The target is a ParB-like nuclease family protein from Pseudomonadota.

Target sequence: MNLRPQYHLRPSPQGLLAWDVRKLIALAAQQQVQPRWIALSEIAELDQRYWFSEPGDEPTPRAIAEHLKLVEAADTAYPILLDAEGRLMDGMHRAVKRLAQGHTDIWALQLHSTPAPDFVDADPENLPYDD

Starting antibody Fv, with the heavy chain (HC) and light chain (LC) each numbered sequentially: VH: QVQLVQSGAEVKKPGASVKVSCKAFGYTFNIYIIHWVRQAPGQGLEWVGWIIFDLGITNYAQKFQGRVTMTRDTSISTAYMELSRLRSDDTAVYYCARSEEDSDGLSIWGQGTMVTVSS VL: DIQMTQSPSSVSASVGDRVTIACRASESVNNDLNWYQQRPGKAPQLLIYAASRLHSGVPSRFSGSGSGTDFTLTINSLQPEDFATYYCQQDYTLLYTFGGGTKLEIK

The two are predicted to dock like this:
Amino acid sequence: MNLRPQYHLRPSPQGLLAWDVRKLIALAAQQQVQPRWIALSEIAELDQRYWFSEPGDEPTPRAIAEHLKLVEAADTAYPILLDAEGRLMDGMHRAVKRLAQGHTDIWALQLHSTPAPDFVDADPENLPYDD
Amino acid sequence: QVQLVQSGAEVKKPGASVKVSCKAFGYTFNIYIIHWVRQAPGQGLEWVGWIIFDLGITNYAQKFQGRVTMTRDTSISTAYMELSRLRSDDTAVYYCARSEEDSDGLSIWGQGTMVTVSS
Amino acid sequence: DIQMTQSPSSVSASVGDRVTIACRASESVNNDLNWYQQRPGKAPQLLIYAASRLHSGVPSRFSGSGSGTDFTLTINSLQPEDFATYYCQQDYTLLYTFGGGTKLEIK
Repeated sequence: MNLRPQYHLRPSPQGLLAWDVRKLIALAAQQQVQPRWIALSEIAELDQRYWFSEPGDEPTPRAIAEHLKLVEAADTAYPILLDAEGRLMDGMHRAVKRLAQGHTDIWALQLHSTPAPDFVDADPENLPYDD
Repeated sequence: QVQLVQSGAEVKKPGASVKVSCKAFGYTFNIYIIHWVRQAPGQGLEWVGWIIFDLGITNYAQKFQGRVTMTRDTSISTAYMELSRLRSDDTAVYYCARSEEDSDGLSIWGQGTMVTVSS
Repeated sequence: DIQMTQSPSSVSASVGDRVTIACRASESVNNDLNWYQQRPGKAPQLLIYAASRLHSGVPSRFSGSGSGTDFTLTINSLQPEDFATYYCQQDYTLLYTFGGGTKLEIK
């Protein structure tokens, strides 16, 4: 299991959508997106089932502890990534760290346009990693 | 393991510019942020700024705004710091540094580049 | 900018002593406080991150404590190789700052 996700996953009527986060970062650079501070309250996903949203995903104390390790290690100088509609695509552990620290804002890049997913109806166990 | 190797010592006259390089060796695709830190002879550490390597986004200490430019070349895993309009109090060792993925602190440092500004 | 103030600026101590070094932030940095050791002529080395977490390979005689504005680095049973300058540094904001340093001299 990859503890640092290479893919952003999003449920849809067509199955699980997957974007390669490294391609999203390259796209943000190509679009010359400028970072800005946004309010953490604008990140709706902080109030949703995000990490534990699929069948078989259970927020056991052990599963929460694994996420806590990633939160503690997160570097919040690296901006979170939002799609063109303001939905989170990368940086949930950074967002959670800022929230836990008592901040109200976070450094963010918002894509000018949301690209098509790299995979449709994806199985996370079969996604290519470390090309 | 990642290793940072910096360019060699520089001697410059006041008013000139200097460009220091910091090349990453080993495993480089997870380098997110490169920091530049300087130390004048007999003095403490002074943060100059950072560059987000994969995005090219920079942030500079107020003291250096307008005189420092940080860039990178992703194809050769190299970050650069250019300081312009040099003056004698810019004489210092300039370090590049970064963190590892499992800690926040600056755990990986280059060997330093001595920049001497004298007339 | 968040100002980091270290005290003392220098200290002389003997091998085997317990030494403490203080770092104060001008405003709260939660636990986003790192400690570095710099031996003469060398690049700094990370000792402690997140106020109290020991970096890999650092001897257990080093410890960090504190949160908010007041932080302490402690060296239990000082060794000859601990002769160095120690720096605190905050990474709570995007504008990182270092303390002025504490030079530890062994008598």

All structures and binding effects here are computed, not measured.

## Round 1: HC Y32R and LC L94P

Is pairing HC Y32R with LC L94P bad news for binding? Yes, predicted binding suffers against the starting design. LC L94 rests against target W37, A77 and W107, while HC Y32 has no stable contact. The variant cannot be placed confidently on the target. Proline may disturb the hydrophobic fit of CDR-L3, but either replacement could be responsible.

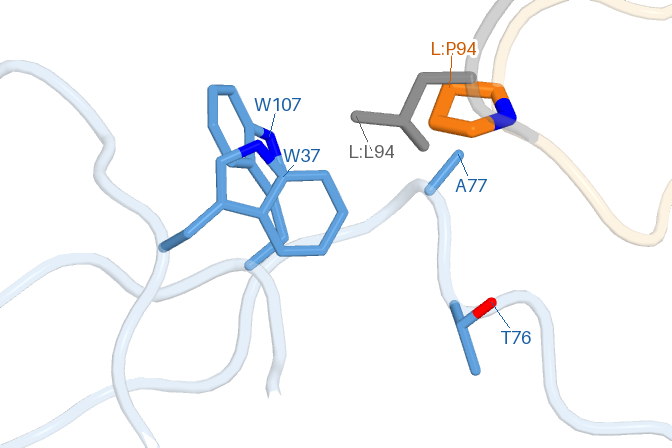
LC L94P beside target W37, A77 and W107, with the old side chain gray, the new one orange and target residues blue. These views use one predicted model apiece and draw its polar contacts as dashes; the text counts only contacts that most of the models share.

## Round 2: HC D54W and HC L55V

Do HC D54W and HC L55V improve on the current lead, still the starting design? No, modelled binding declines. Both original CDR-H2 residues touch target I25 and Y78. HC D54 also hydrogen bonds to that tyrosine, and HC L55 reaches target L109. No reliable pose emerges, so the cost could lie in the bulky tryptophan, the shorter valine or both.

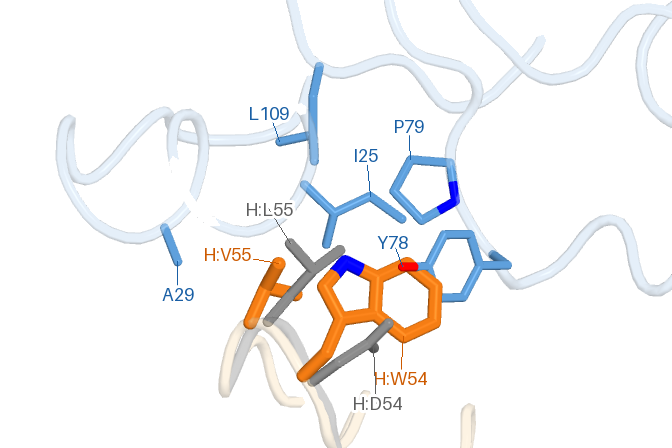
HC D54W and HC L55V laid onto the earlier pose, near target I25, Y78 and L109.

## Round 3: HC I52N

Is HC I52N worth synthesizing if the goal is tighter binding? No, it is predicted to bind worse. HC I52, in CDR-H2, lies against the rings of target Y78 and P79. The variant's binding geometry is uncertain, but a polar amide is plausibly a poor substitute for isoleucine on this largely nonpolar surface.

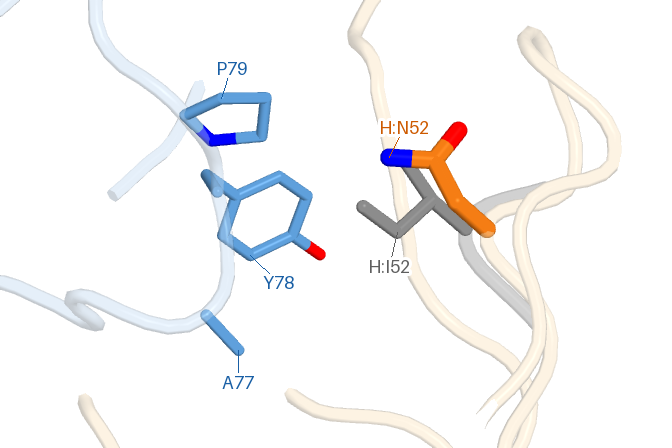
HC I52N next to target A77, Y78 and P79.

## Round 4: HC L55I

Does HC L55I compromise binding relative to the current lead? Yes, and the predicted loss is large. Leucine here contacts target I25, Y78 and L109. Isoleucine is the same size but branches closer to the backbone, as valine does in round 2. That suggests shape matters, although there is no trustworthy pose to confirm it.

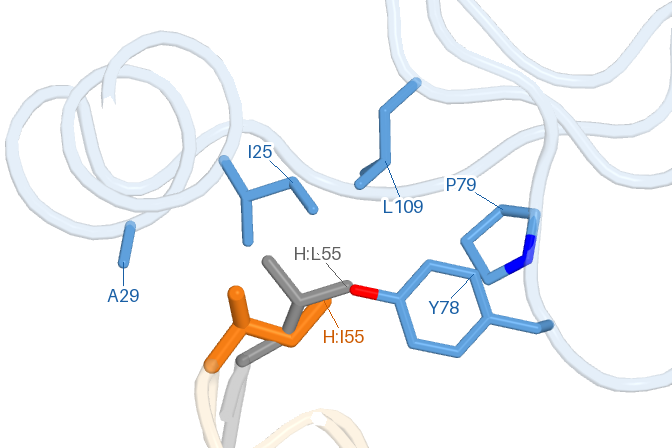
HC L55I laid onto the earlier pose, among target I25, Y78 and L109.

## Round 5: LC L94Y and LC Y96W

We need a binder at least as good as the current lead, so does LC L94Y with LC Y96W clear that bar? No, it falls short in the prediction. LC L94 sits against target W37, A77 and W107, and LC Y96 only grazes target D75 and A77. Enlarging both may crowd CDR-L3, but the variant's placement is unresolved and neither replacement is tested alone.

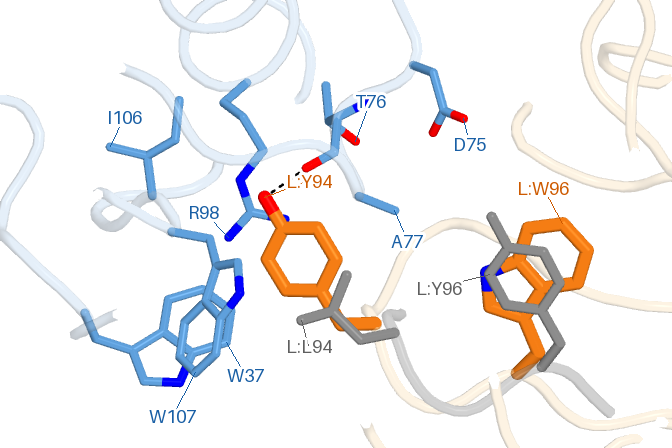
LC L94Y and LC Y96W with target W37, D75, A77 and W107.

## Round 6: HC I31R

Does HC I31R spell trouble for binding? No, good news: predicted binding rises, and this becomes the current lead. The isoleucine in CDR-H1 has no lasting contact. Arginine lies along target I25 and Y78 and forms a salt bridge with target D90. Its reach apparently outweighs both the nearby positive charges of target R4 and R94 and a lost contact between HC I52 and target P79.

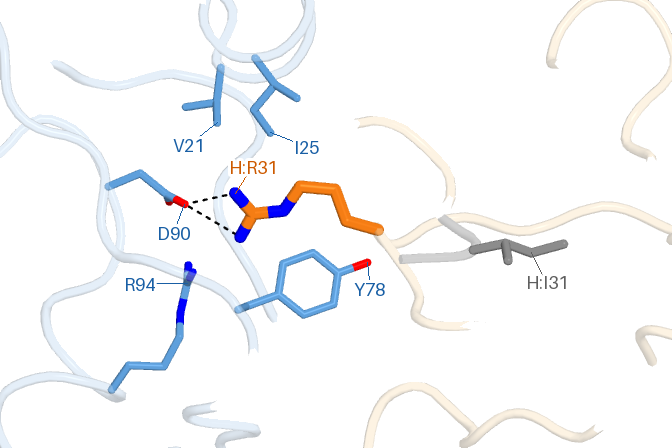
HC I31R near target I25, Y78, D90 and R94, with the old binder laid onto the new pose.

## Round 7: HC I52Y and LC R53H

Compared with the current lead, does HC I52Y plus LC R53H bind better? No, computed binding declines. The tyrosine keeps contact with target Y78 and adds P79. In CDR-L2, histidine trades a salt bridge with target E72 for a hydrogen bond. Giving up that charge pair may be costly, but packing shifts too, with HC W50 losing target A77, so the cause is not isolated.

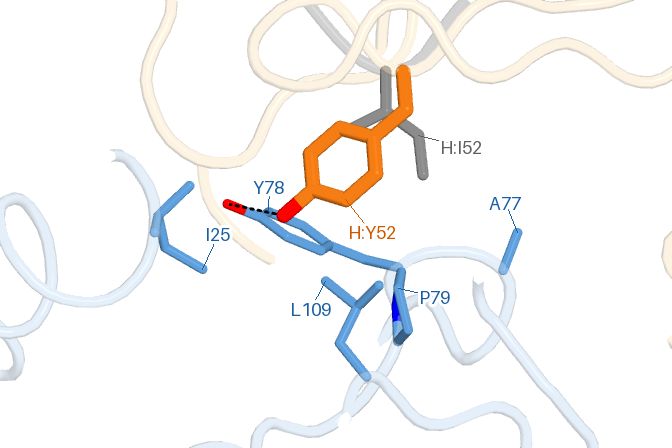
HC I52Y beside target Y78 and P79.

## Round 8: HC S103N

Would HC S103N be worth making for a tighter grip? No, it is expected to bind far worse. This CDR-H3 serine only brushes target A73, and the asparagine variant has no dependable pose. The loop may need a small residue here, but such a faint contact does not explain the size of the drop.

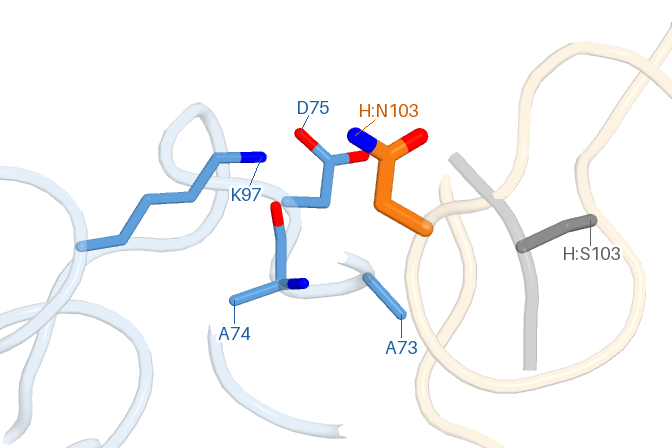
HC S103N laid onto the earlier pose, near target A73, D75 and K97.

## Round 9: LC Y96R

Does LC Y96R weaken binding relative to the current lead? No, it is a large predicted improvement and is carried forward. Going into this round, LC Y96 hydrogen bonds to target D75. Arginine turns that link into a salt bridge, and meeting the carboxylate with a positive charge is the likely source of the gain. Elsewhere, HC D54 picks up target I25, while HC R31 loses target Y78.

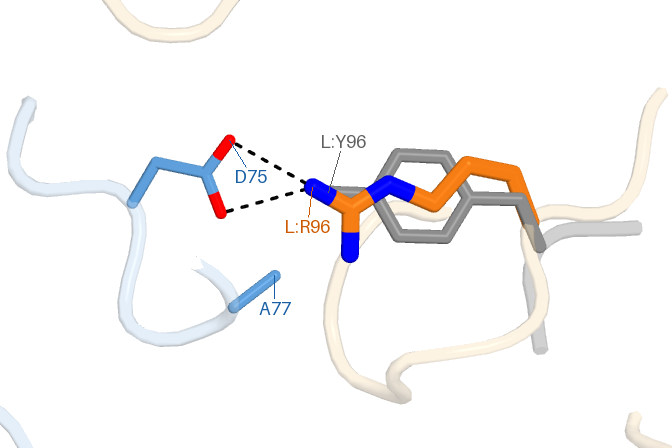
LC Y96R with target D75 and A77.

## Round 10: HC R31I

Is the HC R31I variant at least as good as the current lead? No, its modelled binding falls short. HC R31 now hydrogen bonds to the backbone of target R4 and P5, touches target R4 and I25, and pairs with target D90. Isoleucine offers only nonpolar contact with target I25 and Y78, which suggests that arginine's polar tip earns its place.

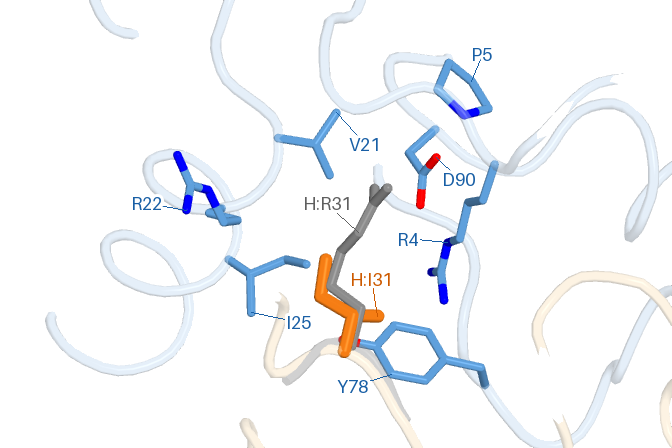
HC R31I among target R4, P5, I25, Y78 and D90.

## Round 11: LC N30Y

Is LC N30Y bad news for binding? No, the prediction is neutral, and the current lead stays. LC N30, in CDR-L1, leans on target Q101. Tyrosine keeps that contact and adds a hydrogen bond to the same residue's backbone. The extra bond brings no clear benefit, perhaps because it merely replaces one with water.

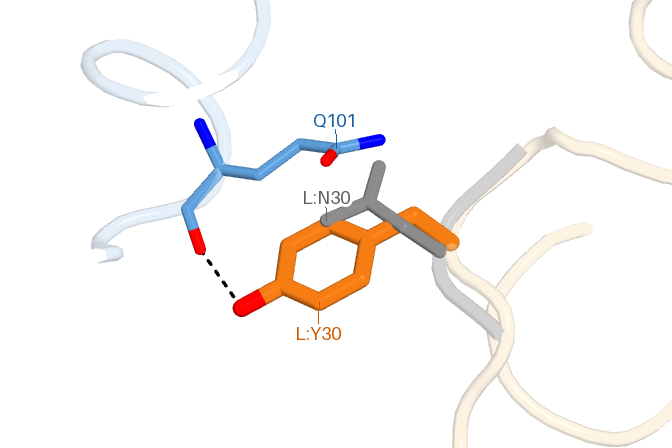
LC N30Y beside target Q101.

## Round 12: HC F29D

Does HC F29D improve binding over the current lead? No, predicted binding is on a par, so phenylalanine stays. It has no consistent contact at this stage, and aspartate only skims target R22. Nearby in CDR-H1, HC R31 gains packing against target R22 and Y78 but loses its salt bridge to target D90, hinting that this bridge is dispensable.

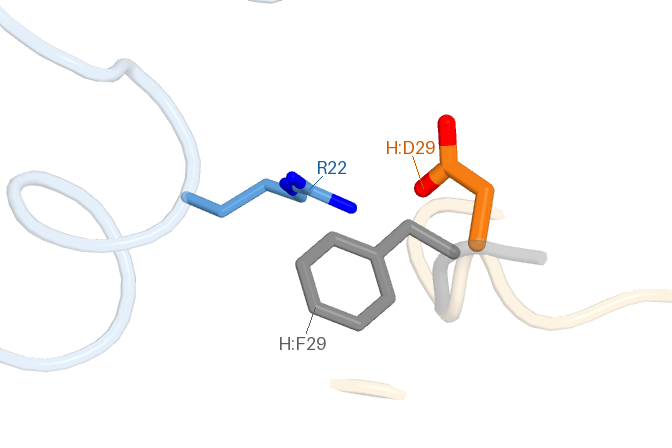
HC F29D near target R22.

## Round 13: LC R96N

If tighter binding is the goal, should we synthesize LC R96N? No, it is predicted to bind worse. Asparagine is short and neutral, and the salt bridge to target D75 disappears with no steady contact in its place. Arginine outperforms both tyrosine and asparagine here, supporting the idea that this position needs reach and positive charge.

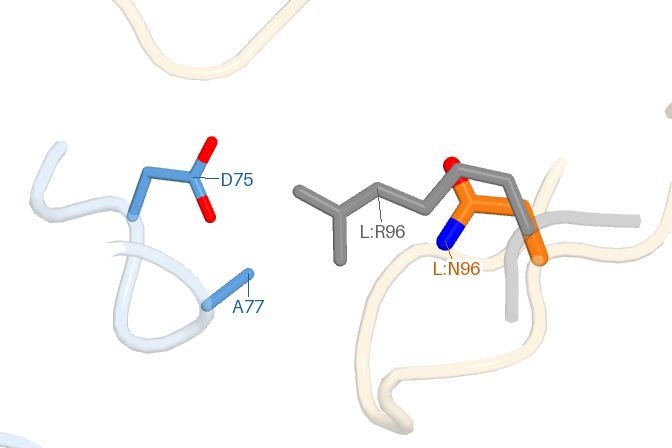
LC R96N with target D75 and A77.

## Round 14: HC D104N

Does HC D104N compromise binding? No, it roughly matches the current lead in the prediction, and is not kept. HC D104, in CDR-H3, touches target A73 and D75 and forms a salt bridge with target K97. Asparagine retains only the packing and backbone-to-backbone hydrogen bond with target A73, so the negative charge seems to contribute little overall.

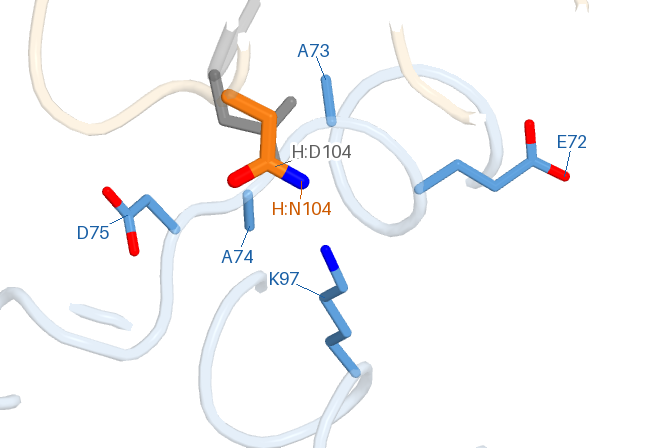
HC D104N beside target A73, D75 and K97.

## Round 15: HC I52Y and HC D104A

Does HC I52Y with HC D104A clear the bar set by the current lead? Yes, it surpasses it in predicted binding, and both replacements are kept. Tyrosine spans target Y78 and P79, where isoleucine reaches only the former. Alanine gives up the bonds to target K97 and A73, leaving a light touch on the latter.

The neighbors adjust too. HC I33 gains a backbone hydrogen bond to target Y78, and HC L55 meets target A28 and A29, while HC D54 lets go of target Y78 and HC R31 of target D90. Better packing may outweigh the lost polar links. Still, HC I52Y also appears in the weaker variant of round 7, and neither replacement can take the credit alone.

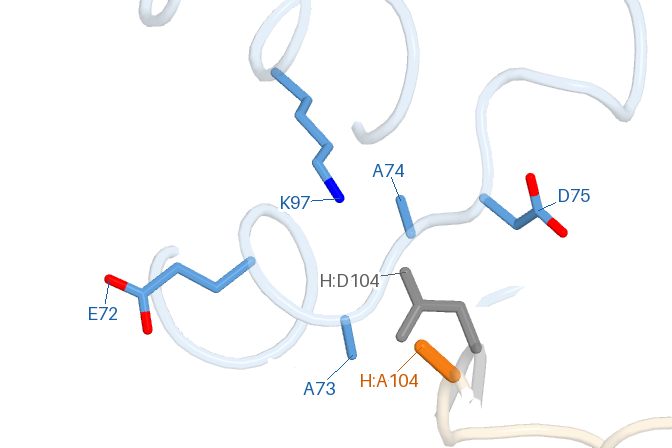
HC D104A near target A73, D75 and K97.

## What this target wants

The best design overall carries HC I31R, HC I52Y, HC D104A and LC Y96R, and is predicted to bind far better than the start, with a confidently modelled interface.

Its sequence: VH: QVQLVQSGAEVKKPGASVKVSCKAFGYTFNRYIIHWVRQAPGQGLEWVGWIYFDLGITNYAQKFQGRVTMTRDTSISTAYMELSRLRSDDTAVYYCARSEEDSAGLSIWGQGTMVTVSS VL: DIQMTQSPSSVSASVGDRVTIACRASESVNNDLNWYQQRPGKAPQLLIYAASRLHSGVPSRFSGSGSGTDFTLTINSLQPEDFATYYCQQDYTLLRTFGGGTKLEIK

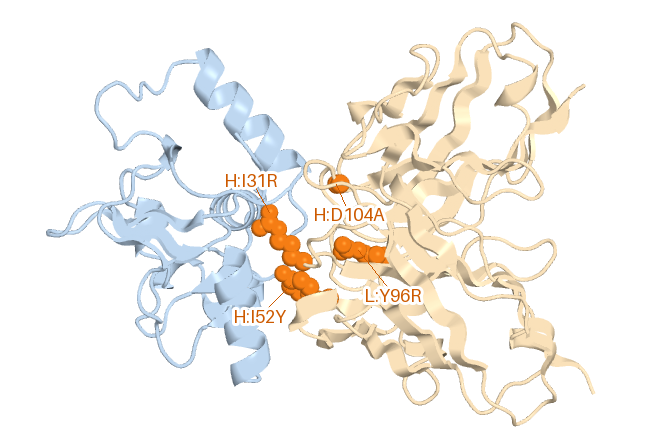
The whole final complex, with the target pale blue, the binder pale orange and side chains that differ from the start as orange spheres.

The predictions most clearly favor two arginines, each supported by single replacements. LC R96 pairs with target D75, and HC R31 reaches the backbone of target R4 and P5 while resting on target I25.

They also favor well-fitted hydrophobic and aromatic side chains: HC I33, W50 and Y52 over the target stretch from A77 to P79, HC L55 against target A28, A29 and L109, and LC L94 against target W37 and W107. Polar links accompany this packing, from LC R53 to target E72, LC D32 to target K97 and Q101, and LC Y92 to target H103, though none is tested alone.

The replacements to avoid, by these predictions, are asparagine at HC 52, HC 103 or LC 96, and isoleucine at HC 31 or HC 55. Salt bridges from HC 104 to target K97 and from HC 31 to target D90 appear optional, since the best design does without both.